The target was a CMP/dCMP-type deaminase domain-containing protein.

Target sequence: MTSTSRRRVGAVLYNKNKVVATATNIETKSHPLQAYFAERVGLGEKIYLHAEIAALIKCKQECDTIVVARVNAQDKLRMAKPCPICELALKEAGVSNIYYTTNEH

Starting minibinder sequence: MDYRIEVIVALIYIAFGQFDKAERLRNELIREVRGSKEARDKLESVREELRALREEAEEDPDYEPGYLTDRAIRTIRRQLRAANN

In silico complex, binder last:
Amino acid sequence: MTSTSRRRVGAVLYNKNKVVATATNIETKSHPLQAYFAERVGLGEKIYLHAEIAALIKCKQECDTIVVARVNAQDKLRMAKPCPICELALKEAGVSNIYYTTNEH
Amino acid sequence: MDYRIEVIVALIYIAFGQFDKAERLRNELIREVRGSKEARDKLESVREELRALREEAEEDPDYEPGYLTDRAIRTIRRQLRAANN
Repeated sequence: MTSTSRRRVGAVLYNKNKVVATATNIETKSHPLQAYFAERVGLGEKIYLHAEIAALIKCKQECDTIVVARVNAQDKLRMAKPCPICELALKEAGVSNIYYTTNEH
Repeated sequence: MDYRIEVIVALIYIAFGQFDKAERLRNELIREVRGSKEARDKLESVREELRALREEAEEDPDYEPGYLTDRAIRTIRRQLRAANN
């Protein structure tokens, strides 16, 4: 392992009973799809891949459900609700069931 | 044991790059869900994604796995159980 982010996000996309894709956020890698949706919600500077968009890029088929998990550097679960960029991308991809972790107090 | 929740946990392990933990959990689930075709189909899909992600990690020098403690996973299980009620 080269380095670790203390804020890790994992995303799982599936369709009914079939896993379609999994991904994590990549803080140092940009992608046109991330930039496209970021510009559409007025956050065009946010070009580095979020876990949800990374999973959508890998998606070769329809998906209806995503699960997003986030942990901080202290291994506590944190809010992982998709940001506006990812929310728009998920909506356009037809993902209607969105589950995410909430803060652990 | 609710196998549907545990399938999601295995997939979260895979997403974070905790491949050995995902594999061990899948193997345990295979033994627990004997006879259920639906559960076995889901667990086969987990195996396919596990293989795909290991291959991706092997081929991508920039791949950076996450870290999930047993405590974080126990909390994820609790949150998933609450969402299913």

All structures and effects on binding described here were computed predictions, with nothing measured at the bench.

## Round 1: I76→S

The starting design served as the first reference. Its I76, in helix 4, rested against L77 in a target loop. The change I76→S was expected to reduce affinity, and the variant could not be placed reliably on the target. A short, polar serine probably made a poor substitute for isoleucine beside a leucine.

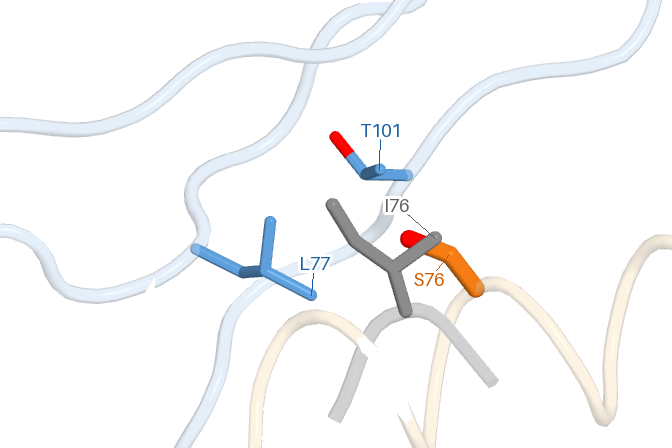
I76→S near target L77 and T101, with the old side chain in gray, the new one in orange and target residues in blue. Only one of the repeated predictions is pictured each time, with dashes for its possible hydrogen bonds; some don't hold up in repeat predictions, and the text doesn't count them.

## Round 2: T75→W

Binder T75, the adjacent residue, also leaned on target L77. With T75→W, predicted affinity fell. No dependable binding geometry emerged, but the indole ring may have been too large for the space that threonine had occupied.

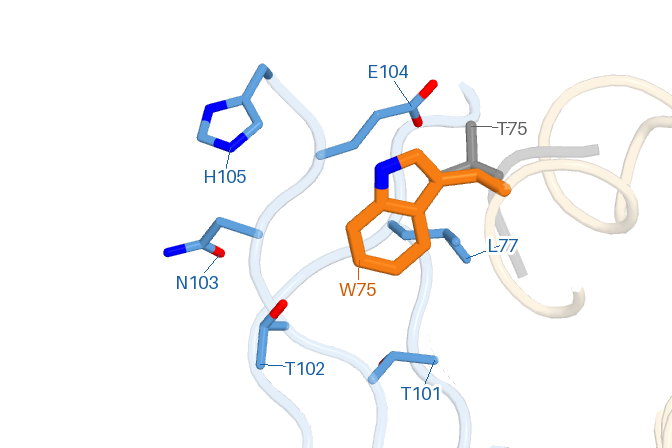
T75→W with target L77 and the stretch from T101 to H105.

## Round 3: S45→M

In helix 3, binder S45 touched target V19 and hydrogen-bonded to its backbone. S45→M was expected to lower affinity and left the binding mode uncertain. Methionine lacks the hydroxyl that engaged this target strand, and its longer side chain may also have crowded the site.

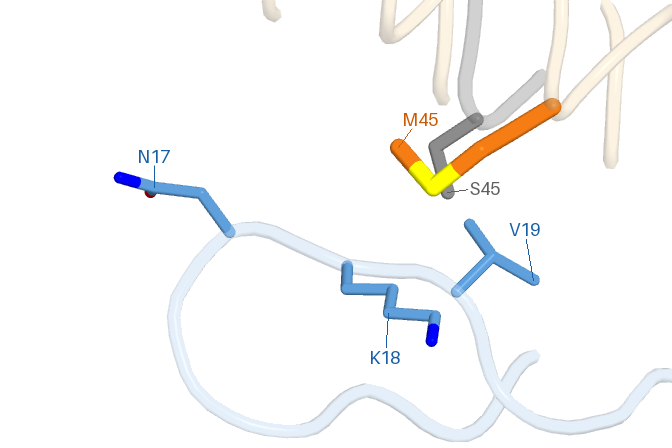
S45→M beside target N17, K18 and V19.

## Round 4: Q79→I

Q79→I replaced a helix 4 glutamine that hydrogen-bonded to both the backbone and the side chain of target T102. Reduced affinity was predicted, with no well-defined complex. The likely cost was the amide, since an isoleucine side chain can neither donate nor accept a hydrogen bond.

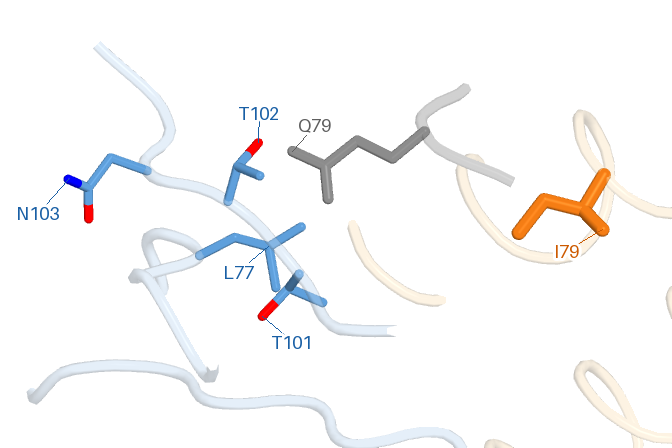
Q79→I, overlaid on the reference pose, near target L77, T101, T102 and N103.

## Round 5: P65→V

P65 lay in a binder loop and had no lasting contact with the target. P65→V was expected to reduce affinity sharply, and the binder's placement became unreliable. Direct contacts did not explain this. Because proline restricts the backbone, it may have held the loop in a shape suited to binding.

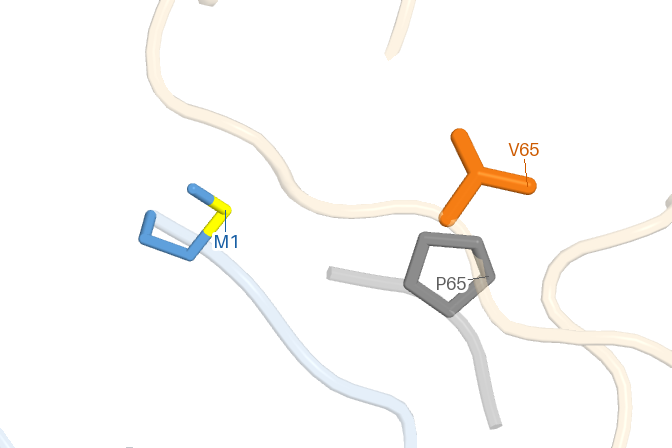
P65→V with target M1.

## Round 6: T75→V

T75→V exchanged a hydroxyl for a methyl group on the helix 4 threonine that met target L77. The expected result was lower affinity, and no trustworthy complex was obtained. Valine and threonine are close in size, so the comparison suggested that polarity mattered here as well as bulk.

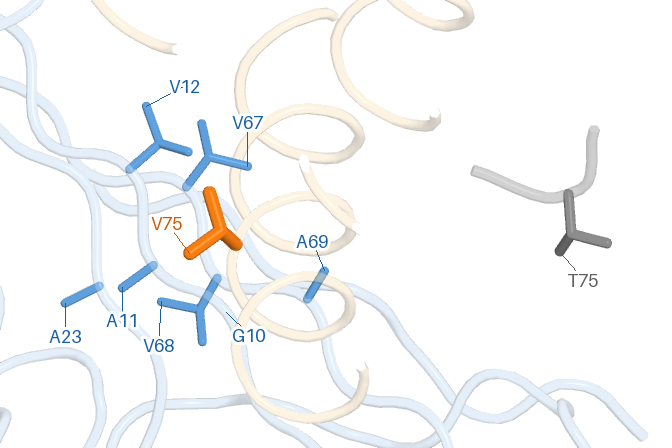
T75→V, superimposed on the reference pose, with target residues including G10, V12, V67 and A69.

## Round 7: F16→L

From helix 1, binder F16 lay across target R8, V9, G10 and A69. F16→L was predicted to weaken affinity, and the new contacts could not be assigned with confidence. Leucine kept the position hydrophobic but probably could not cover this mostly strand-built surface as a broad, flat ring did.

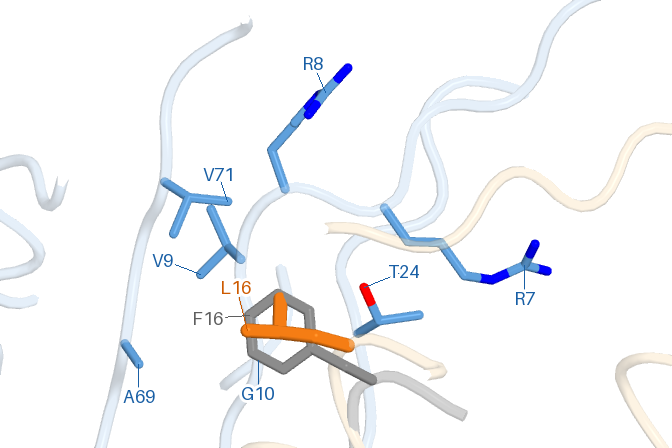
F16→L among target residues including R8, V9, G10 and A69.

## Round 8: E64→P

Binder E64, in the loop next to P65, made no consistent target contact in the reference. A loss of affinity was expected from E64→P, whose position on the target was poorly defined. The contacts offered no explanation, although consecutive prolines might have forced an unsuitable loop conformation.

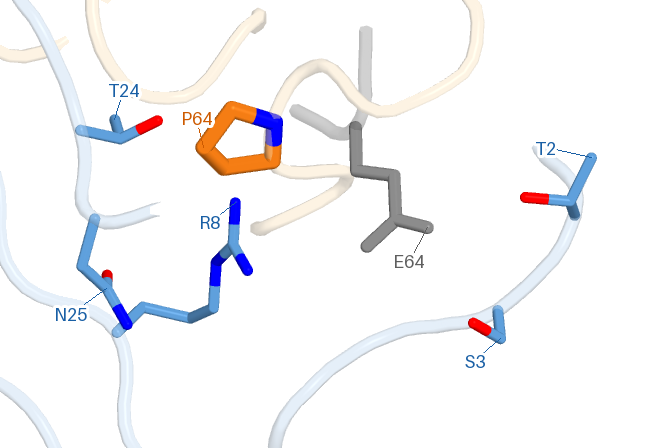
E64→P, laid over the reference pose, with target T2, S3, R8, T24 and N25.

## Round 9: L11→R

Binder L11, in helix 1, sat against the target strand residues V12 and V19. L11→R was expected to reduce affinity greatly and gave no credible arrangement of the complex. A long, charged side chain was presumably hard to accommodate against these valines. The starting design remained the reference.

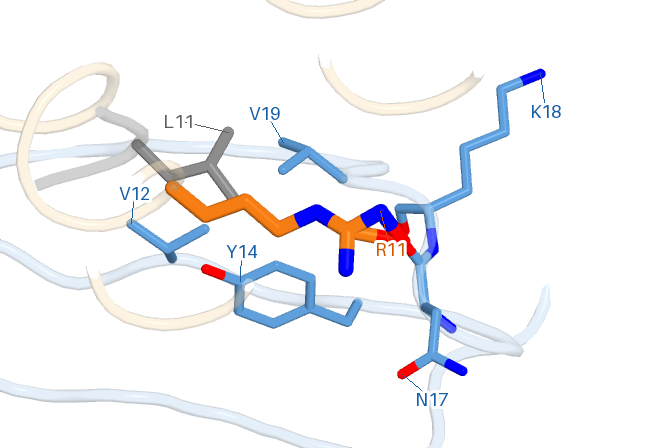
L11→R facing target V12, Y14, N17, K18 and V19.

## Round 10: A72→H

In helix 4, binder A72 only grazed target D75 and L77. A72→H left expected affinity essentially unchanged and was not kept. The histidine met target V71, D75 and L77 and hydrogen-bonded to the D75 backbone, while binder L11 gained contact with target Y14. The cost of removing water from the imidazole may have offset these additions.

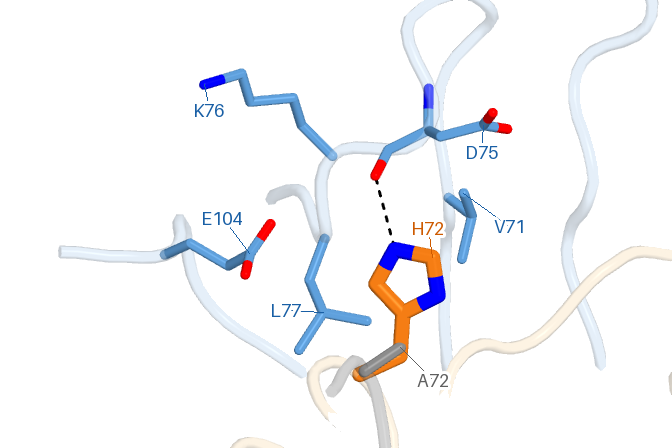
A72→H near target V71, D75, K76, L77 and E104.

## Round 11: K42→A

Binder K42, in helix 3, lay against N17 in a target loop. K42→A was expected to enhance affinity, and this variant became the reference.

The alanine merely brushed target N17 and V19, and the gains appeared elsewhere. Binder F16 reached target R7, binder E49 formed a salt bridge with target K58, and binder R71 hydrogen-bonded to the backbone of target D75. Removing a long, charged side chain may have let the binder settle more favorably as a whole.

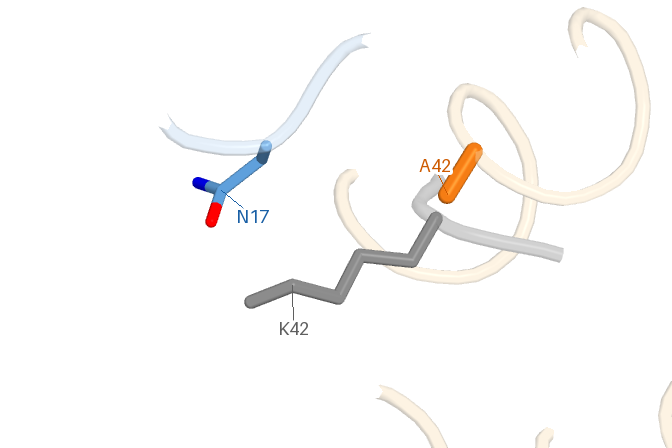
K42→A next to target N17.

## Round 12: F16→N

In the new reference, binder F16 spanned target R7, R8, V9, G10 and A69. Predicted affinity dropped steeply with F16→N, and no reliable binding mode remained. The small, polar amide offered neither the ring's area nor its hydrophobicity, which could explain why this loss was large whereas leucine's had been more moderate.

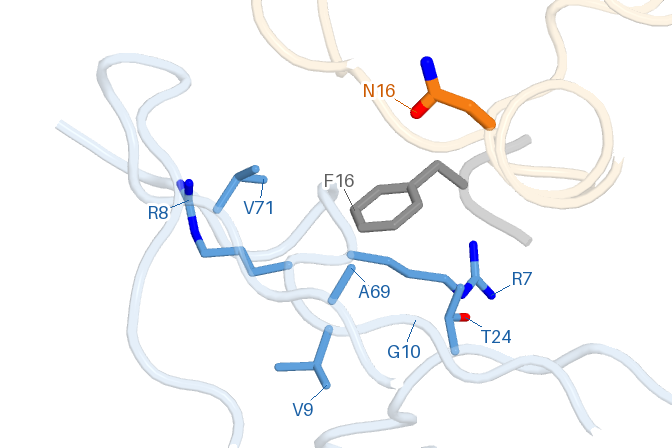
F16→N with target R7 to G10, T24, A69 and V71.

## Round 13: A15→T

Binder A15, in helix 1, made only glancing contact with target G10, A11, T22, A23 and T24. A15→T was expected to reduce affinity.

The threonine pressed against target G10 and T24, but binder F16 lost target A69, and binder E49 lost its hydrogen bond to the target T22 backbone and its salt bridge with K58. The branched side chain seemed to act as a wedge, making local contact at the expense of the surrounding interface.

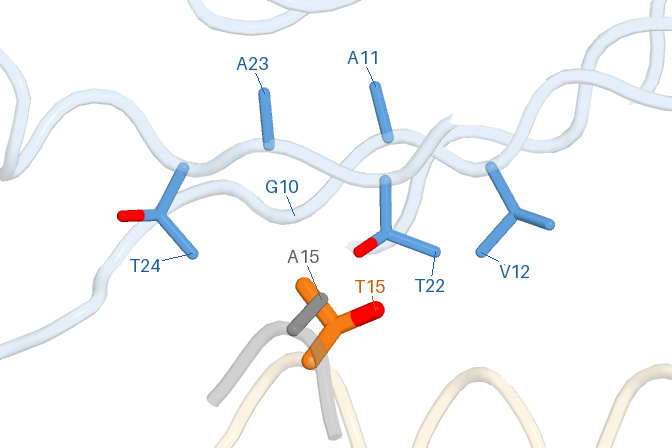
A15→T against target G10 to V12 and T22 to T24.

## Round 14: T75→S

T75→S removed the methyl group from the helix 4 threonine that rested on target L77. Enhanced affinity was predicted, and the change joined K42→A in the reference.

Serine still touched L77 and now hydrogen-bonded to target E104. Binder E49 gained contact with target V19 and binder Q79 with L77, and binder E56 paired with target K58, although binder Y67 parted from target D75. Together with the tryptophan and valine variants, this pointed to a preference for a small side chain with a freely oriented hydroxyl.

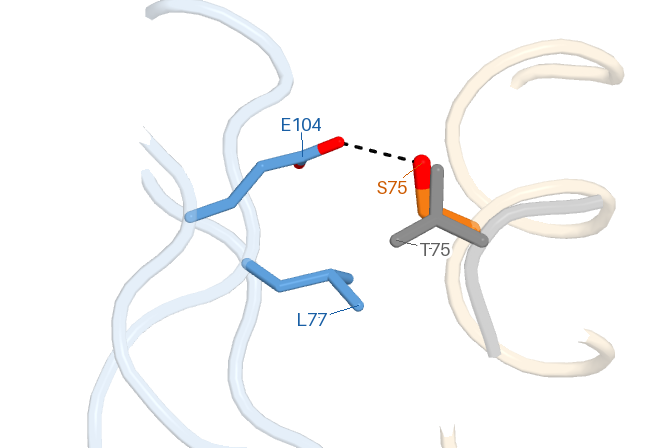
T75→S with target L77 and E104.

## Round 15: E64→Y

By this stage, the backbone of binder loop residue E64 hydrogen-bonded to target R7. E64→Y was expected to diminish affinity. The backbone bond survived, but the salt bridge between binder E49 and target K58 disappeared. The local contacts gave no clear cause, though an acidic residue may have suited the target's arginine-rich loop better.

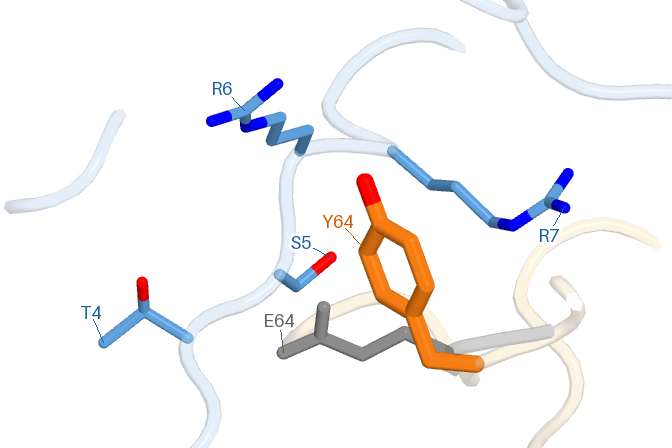
E64→Y alongside target T4, S5, R6 and R7.

## Round 16: R71→E

Binder R71, in helix 4, formed salt bridges with target D75 and E104 and hydrogen-bonded to the D75 backbone, while lying near the positive charge of target K76. Reversing its charge with R71→E lowered the expected affinity.

The glutamate scarcely reached E104. Hydrogen bonds from binder T69 to D75 and from binder S75 to E104 were lost, as was the contact of binder E49 with target V19, although binder Y67 returned to D75. Pairing with the acidic residues had apparently outweighed any repulsion from K76.

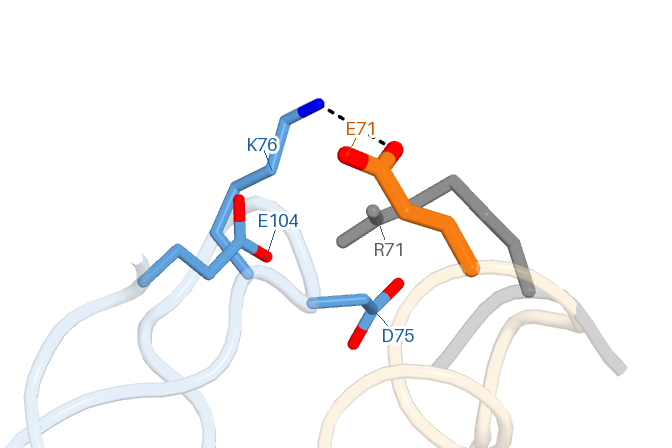
R71→E near target D75, K76 and E104.

## Round 17: L11→G

L11→G removed the helix 1 side chain that now contacted target V12, V19 and T22. It was expected to enhance affinity greatly and was carried forward into the reference.

Glycine only skimmed V12 and T22, but binder R4, I14 and A15 gained contact with target N17, T22 and G10, respectively. Binder R71 also no longer sat close to target K76. Leucine had probably held the helix away from the target strands, a reading consistent with the poor result for bulky arginine. A closer fit may have more than repaid glycine's usual cost to helix stability.

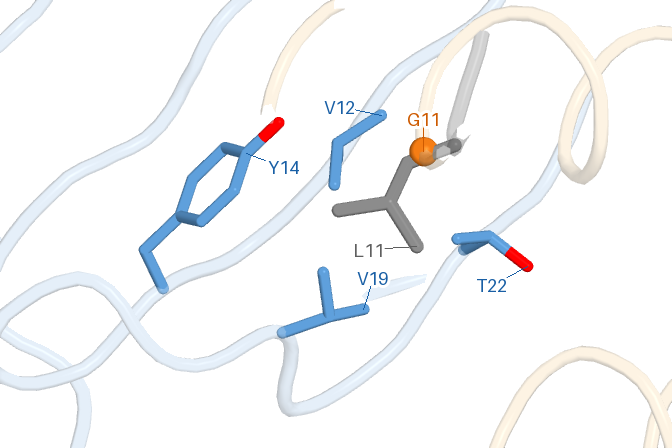
L11→G opposite target V12, Y14, V19 and T22.

## Round 18: I30→L

Binder I30, in helix 2, had no persistent contact with the target. I30→L was expected to make little difference to affinity and was not adopted. Leucine likewise stayed out of the interface, which probably explained the neutral result, although binder R71 again lay near the like charge of target K76.

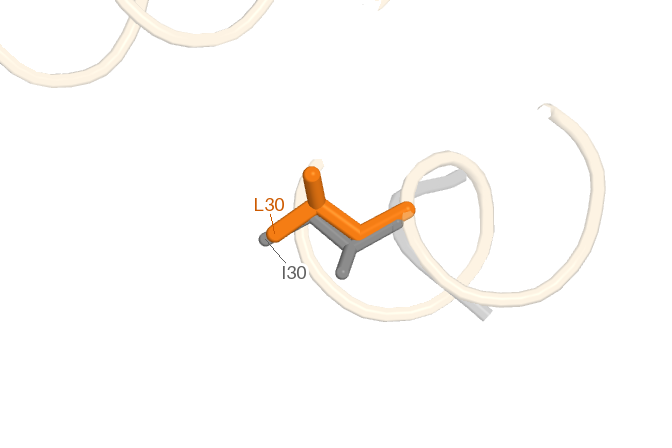
I30→L, with no target residue near enough to be drawn.

## The resulting design and the target's preferences

The best design carried L11→G + K42→A + T75→S and was expected to have much higher affinity than the start, with a confidently modelled interface.

Final minibinder sequence: MDYRIEVIVAGIYIAFGQFDKAERLRNELIREVRGSKEARDALESVREELRALREEAEEDPDYEPGYLTDRAIRSIRRQLRAANN

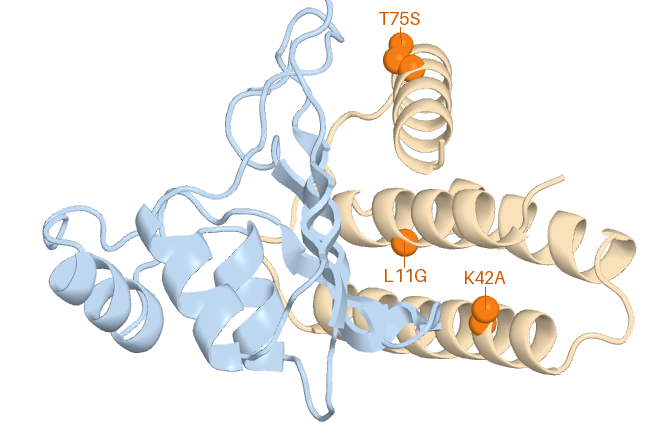
The whole final complex, with the target in pale blue, the binder in pale orange and the changes L11→G + K42→A + T75→S marked by orange spheres.

On helix 1, the predictions favored a close fit to the target strands. Binder I8 lay on target Y14 and V67, I12 on A69, I14 on T22, and the aromatic ring of F16 across R8 to G10 and A69. Among these larger side chains, glycine was preferred at binder position 11 and alanine at 15.

On helix 3, they favored alanine over lysine at 42 and polar groups able to bond to the target backbone, with binder S45 engaging V19 and E49 engaging T22. The acidic E49 and E56 complemented target K58. In the following binder loop, proline was preferred at 65 and glutamate at 64, where it formed a salt bridge with target R6 in the final model.

On helix 4, the favored pattern was a positive charge at 71 for target D75 and E104, a small hydroxyl-bearing residue at 75 for E104, a hydrophobic side chain at 76 for L77, and an amide at 79 for T102.

The predictions argued against bulk at binder positions 11, 15 and 75, nonpolar replacements at 45, 75 and 79, loss of the ring at 16, serine at 76 and a negative charge at 71. Every retained change made a side chain smaller and brought new contacts elsewhere, suggesting that this target favored a binder that kept its anchoring residues and left them room to approach.